The starting design is a nanobody directed at a cyclophilin-like domain-containing protein from Collinsella. Everything said here about structure and binding comes from computation, not measurement.

Target: MDTVRITVAMDGCAVAGELNDTLPAHALARLLPLDLTFIGTGIALCAPLPVELPWDDAPIHCGWRDGDINYSVQGRWLAVLCGDEENSGRYGGQCTIGHIEGSLERLGRLTGAHAARIVRASGSAMADEGAQREATA

Starting nanobody: EVQLVESGGGLVQPGGSLRLSCAASGGTSSSNIMGWFRQAPGKEREFVAAIIGGFGLTAYADSVKGRFTISADNSKNTAYLQMNSLKPEDTAVYYCAKFKGGNNADWGQGTLVTVSS

Residues are numbered sequentially along each chain, without an antibody scheme. The nanobody lies across the target's strands. In CDR2, Ala50 meets target Ile39, Ile52 covers Ile39, Thr41, Cys46 and Trp77, and the Gly53 backbone hydrogen-bonds to Trp77. Phe55 sits among target Trp64, Trp77, Tyr91 and Gln94, and Leu57 against Thr41, Ile43 and Tyr91. CDR1's Ile33 rests on target Cys46, Pro48 and Trp77. In CDR3, Phe99 spans target Thr37, Ile39 and Pro48, while Asn103 hydrogen-bonds to Thr37. This design is our first reference.

## Positions 50 and 58

The thing to know about alanine 50 to leucine with threonine 58 to valine is that it greatly weakens the predicted interaction. The mutant cannot be placed reliably. Ala50 lies directly against target Ile39, whereas Thr58 only grazes Thr41, so crowding by leucine is a plausible cause.

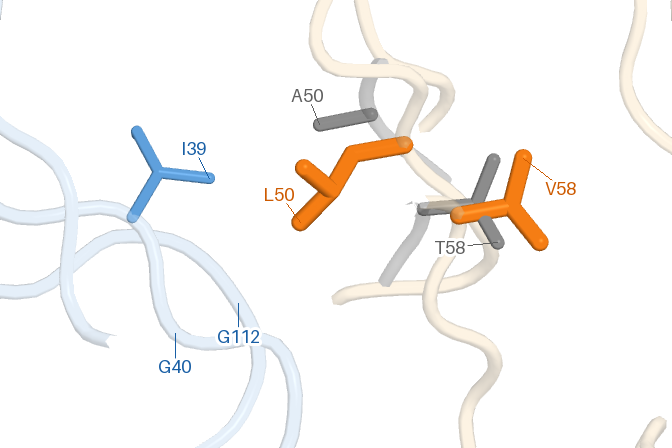
Leu50 and Val58 near target Ile39, Gly40 and Gly112, with old side chains gray, new ones orange and target residues blue. In every panel, a dashed line is a polar contact in that particular model; some don't hold up in repeat predictions, and the text doesn't count them.

## Positions 32, 33 and 55

Once asparagine 32 to valine, isoleucine 33 to valine and phenylalanine 55 to leucine are in the sequence, predicted affinity is about unchanged. Position 32 stays peripheral, Val33 keeps only target Pro48, and Leu55 keeps Trp77 and Tyr91. Smaller hydrophobic residues seem tolerable here, despite covering less surface.

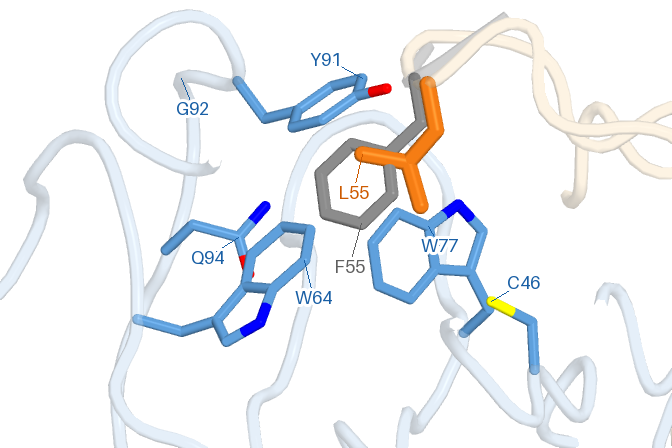
Phenylalanine 55 to leucine, with target Trp64, Trp77 and Tyr91.

## Positions 55, 101 and 102

Phenylalanine 55 to lysine, glycine 101 to leucine and glycine 102 to proline likely make a far looser binder than the reference. No dependable pose emerges. Lysine would bring charge into an aromatic patch, and replacing both glycines restricts CDR3's backbone; either could be responsible.

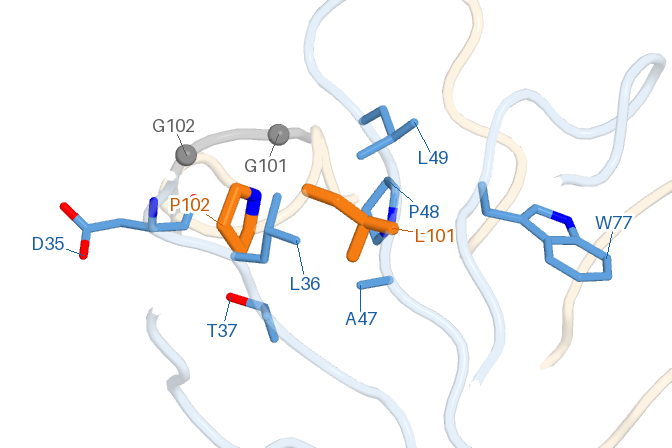
Leu101 and Pro102, laid onto the reference pose, near target Asp35, Leu36 and Pro48.

## Positions 55 and 103

Phenylalanine 55 to proline with asparagine 103 to glutamine makes computed binding essentially no different. Pro55 retains target Trp77 and Tyr91. The longer Gln103 trades the Thr37 hydrogen bond for bonds to the backbone of target Leu36 and Ala116, perhaps offsetting the smaller footprint at 55.

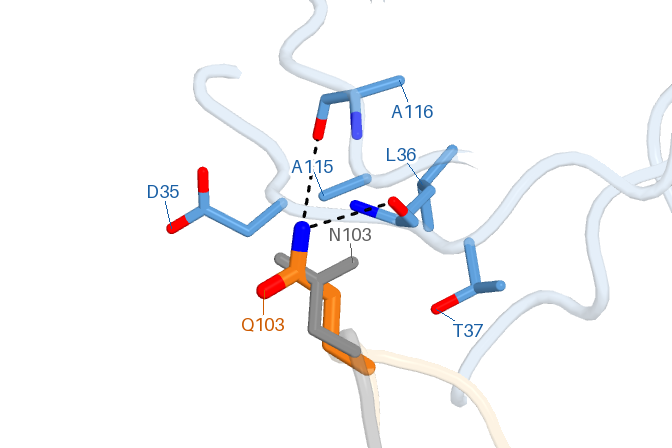
Asparagine 103 to glutamine, with target Leu36, Thr37 and Ala116.

## Positions 53 and 55

Consider glycine 53 to alanine with phenylalanine 55 to serine. Relative to the reference, predicted affinity is lowered. Ala53 loses the backbone hydrogen bond to target Trp77, Ser55 touches only that tryptophan, and the binder's Ile33 slips off it. Small, polar serine probably covers the aromatic patch poorly.

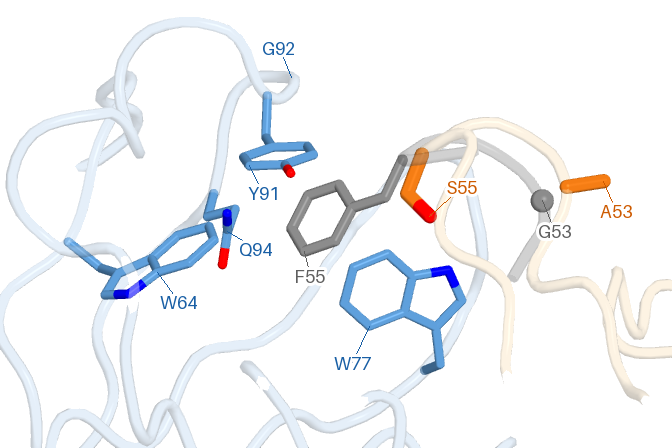
Ser55 and Ala53, with target Trp64, Trp77 and Tyr91.

## Positions 30, 33 and 57

Serine 30 to tyrosine, isoleucine 33 to tyrosine and leucine 57 to isoleucine sharply weaken the predicted interaction. The model finds no convincing placement. Ser30 is peripheral, but Ile33 and Leu57 both fit against the target, so added bulk or altered branching there may be the trouble.

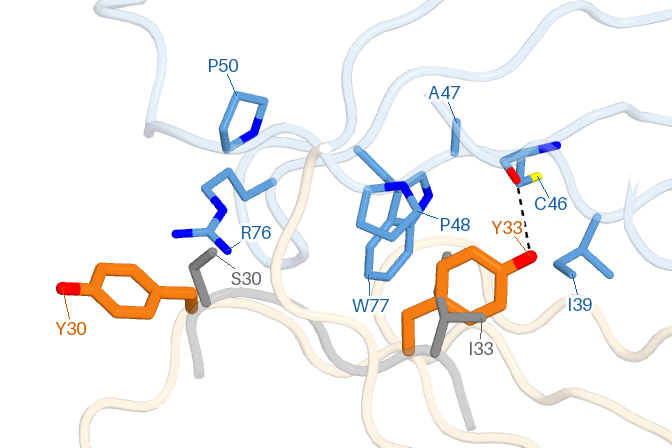
Tyr33 and Tyr30, with target Cys46, Pro48, Arg76 and Trp77.

## Positions 52, 55 and 102

With isoleucine 52 to valine, phenylalanine 55 to serine and glycine 102 to aspartate in place, expected affinity is lower. Val52 gives up target Ile39 and Thr41, and Ser55 holds only Tyr91. A backbone hydrogen bond between Asp102 and target Asp35 apparently cannot compensate. Serine 55 is common to both plainly weaker mutants, making it a suspect.

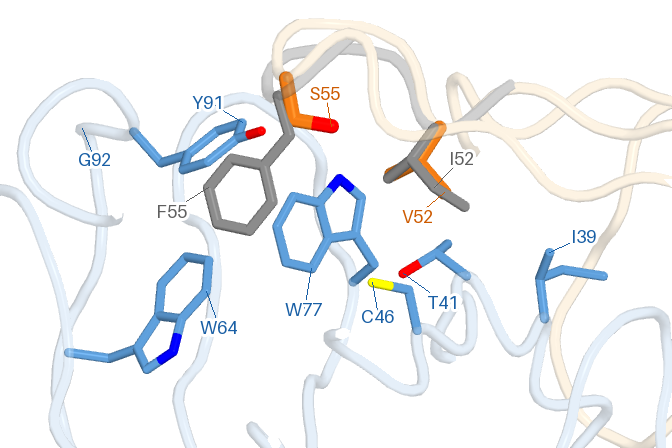
Val52 and Ser55, with target Ile39, Cys46, Trp77 and Tyr91.

## Positions 30 and 101

Serine 30 to leucine with glycine 101 to arginine likely gives a much looser binder. Leu30 finds no lasting contact. Arg101 reaches target Pro50, but the binder's Asn103 loses its bond to Thr37, suggesting that a side chain at 101 disturbs the loop.

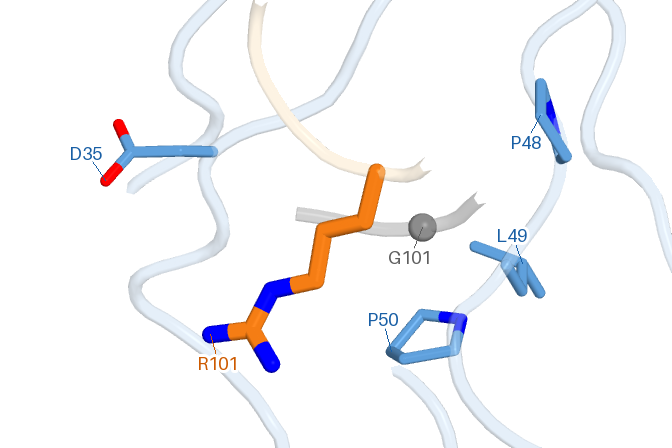
Glycine 101 to arginine, with target Asp35, Pro48 and Pro50.

## Positions 55 and 58

Phenylalanine 55 to methionine with threonine 58 to arginine leaves modelled binding much the same. Flexible, hydrophobic methionine keeps target Trp64, Trp77 and Tyr91, a reasonable substitute for the ring. Arg58, like threonine, merely brushes target Thr41.

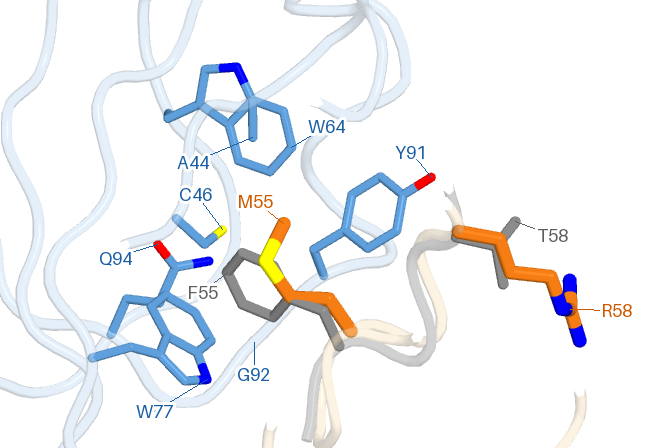
Met55 and Arg58, with target Trp64, Trp77 and Tyr91.

## Positions 55 and 99

Take phenylalanine 55 to isoleucine with phenylalanine 99 to tyrosine. Predicted affinity falls. Ile55 keeps target Trp77 and Tyr91, just as the tolerated leucine and proline do, so those contacts alone don't explain it. Tyr99 loses target Thr37, and its hydroxyl may suit this largely nonpolar spot poorly.

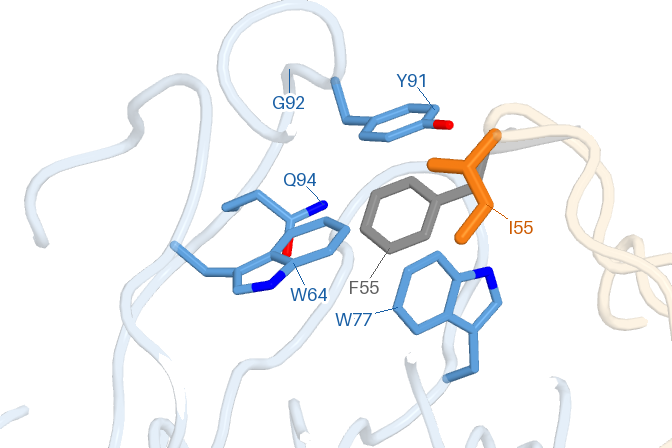
Phenylalanine 55 to isoleucine, with target Trp64, Trp77 and Tyr91.

## Positions 57, 101 and 103

Leucine 57 to lysine, glycine 101 to proline and asparagine 103 to threonine greatly weaken the predicted interaction, leaving no trustworthy pose. The mutant puts charge beside target Ile43 and Tyr91, stiffens CDR3 and shortens the partner of target Thr37. These effects cannot be separated.

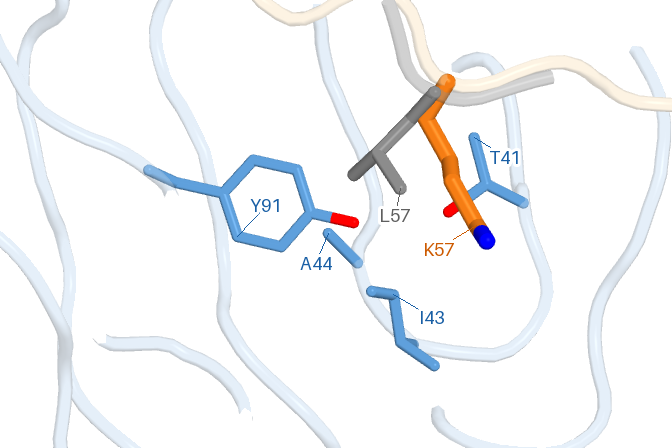
Leucine 57 to lysine, with target Thr41, Ile43 and Tyr91.

## Positions 52 and 104

Once isoleucine 52 to valine and asparagine 104 to glycine are in, predicted affinity is higher. Val52 keeps only target Cys46 and Trp77, but the binder's Ile33 gains Ile39 and its Phe99 gains Ala113. Gly104 skims target Thr37, where asparagine had no steady contact. Trimming may let the neighbours settle closer, though neither change is tested alone. This mutant becomes the reference.

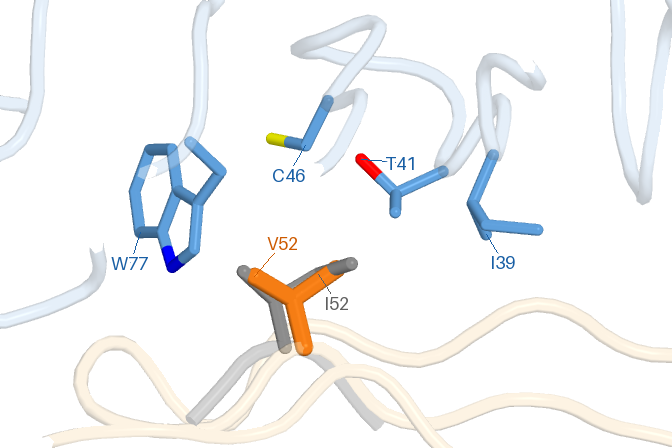
Isoleucine 52 to valine, with target Ile39, Thr41, Cys46 and Trp77.

## Positions 33, 55 and 101

Isoleucine 33 to valine, phenylalanine 55 to isoleucine and glycine 101 to methionine likely make a far looser binder than the new reference. Val33 retains only target Ile39, Ile55 loses Trp64 and Gln94, and Met101 moves to Arg76. The binder's Gly53 also loses target Trp77, and its Phe99 loses Pro48. Despite new contacts elsewhere, the nanobody seems to sit less well.

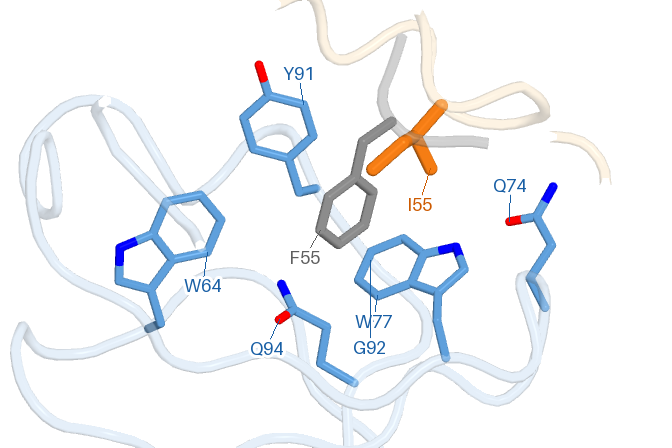
Phenylalanine 55 to isoleucine, with target Trp64, Trp77, Tyr91 and Gln94.

## Positions 52, 99 and 104

Valine 52 to isoleucine, phenylalanine 99 to tryptophan and glycine 104 to asparagine make predicted binding about the same. Ile52 regains target Ile39 and Thr41, Asn104 stays clear, and Trp99 covers Thr37, Ile39 and Pro48 without Ala113. Since this undoes both accepted changes at no evident cost, tryptophan appears at least acceptable at 99. The reference stays.

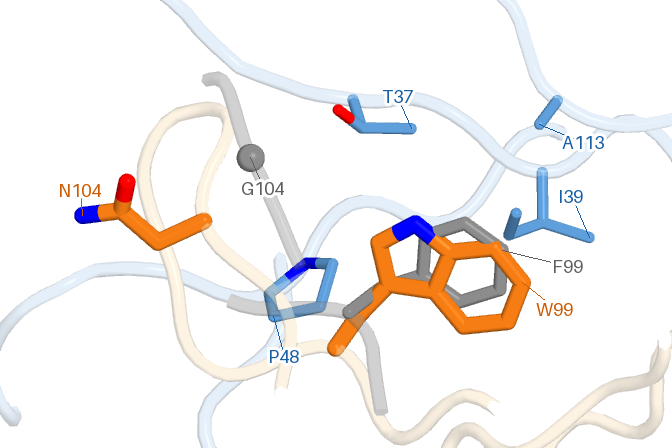
Trp99 and Asn104, with target Thr37, Ile39, Pro48 and Ala113.

## Positions 101 and 104

Consider glycine 101 to aspartate with glycine 104 to lysine. Computed affinity drops steeply. Asp101 meets target Pro50, Lys104 hardly touches Thr37, and the binder's Asn103 even gains contacts, so lost contacts don't explain it. Every mutant replacing Gly101 fares much worse, always alongside other changes, which hints that the loop needs glycine's backbone freedom.

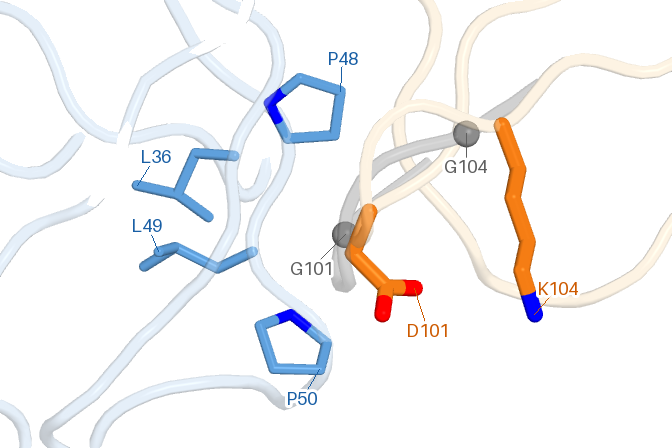
Asp101 and Lys104, with target Leu36, Pro48 and Pro50.

## Positions 31 and 33

The thing to know about serine 31 to glutamine with isoleucine 33 to tyrosine is that it markedly weakens the predicted interaction. Gln31 remains peripheral. Tyr33 hydrogen-bonds to the backbone of target Cys46 and Ala47 but loses Trp77, and the binder's Ala50 leaves Ile39. The ring may wedge the surfaces apart, consistent with the earlier Tyr33 mutant.

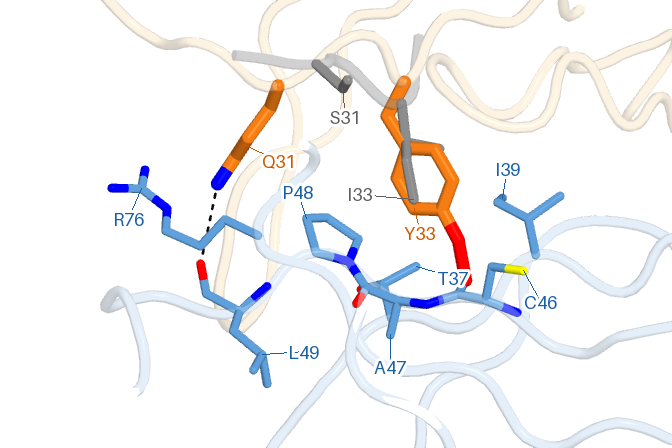
Tyr33 and Gln31, with target Ile39, Cys46, Ala47 and Pro48.

## Positions 31, 55 and 102

Once serine 31 to threonine, phenylalanine 55 to tryptophan and glycine 102 to asparagine are in the sequence, predicted affinity is higher. Trp55 keeps phenylalanine's partners, extends to target Cys46, Ala79 and Leu81, and hydrogen-bonds to the Gly92 backbone. Thr31 has no regular contact, and backbone bonds from binder positions 53 and 102 to target Trp77 and Asp35 disappear. The larger indole filling the patch is the likeliest explanation, though it is not isolated. These changes are kept.

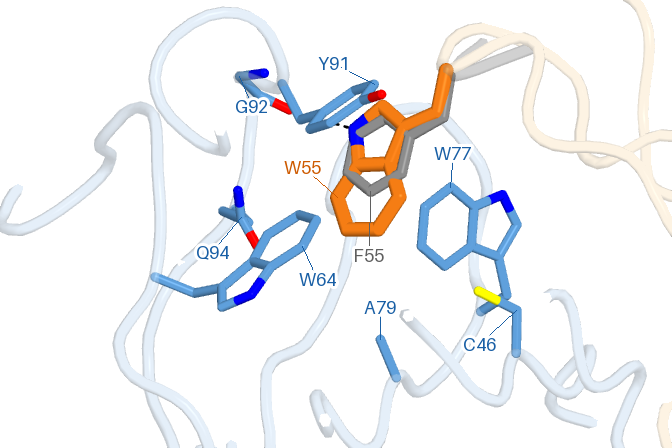
Phenylalanine 55 to tryptophan, with target Trp64, Trp77, Ala79, Tyr91 and Gly92.

## What the target wants

That last mutant is the best design overall, predicted to bind far better than the start, with a confidently modelled interface. It carries Thr31, Val52, Trp55, Asn102 and Gly104.

Final nanobody: EVQLVESGGGLVQPGGSLRLSCAASGGTSSTNIMGWFRQAPGKEREFVAAIVGGWGLTAYADSVKGRFTISADNSKNTAYLQMNSLKPEDTAVYYCAKFKGNNGADWGQGTLVTVSS

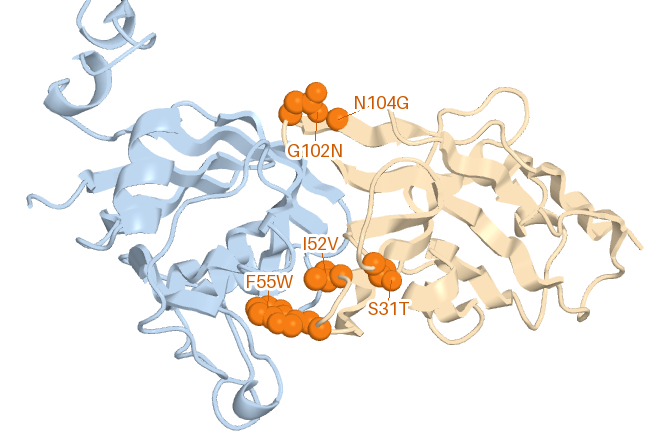
The final complex, target pale blue and binder pale orange, with side chains that differ from the start as orange spheres.

The predictions favor tryptophan at binder position 55, filling the patch around target Trp64, Trp77 and Tyr91 and donating a hydrogen bond. Around it they favor compact hydrophobic residues: Ile33, Ala50 and valine or isoleucine at 52 over target Ile39, Cys46 and Trp77, and Leu57 against Ile43 and Tyr91. CDR3 does best with phenylalanine, or perhaps tryptophan, at 99, glycine at 101, and an amide at 103 to hydrogen-bond with the target strand around Thr37.

They disfavor extra bulk at 33 or 50, serine at 55, lysine at 55 or 57, and replacing Gly101. Each of these appears only in combination with other changes, so the recurring warnings, against Tyr33, Ser55 and a side chain at 101, deserve the most weight.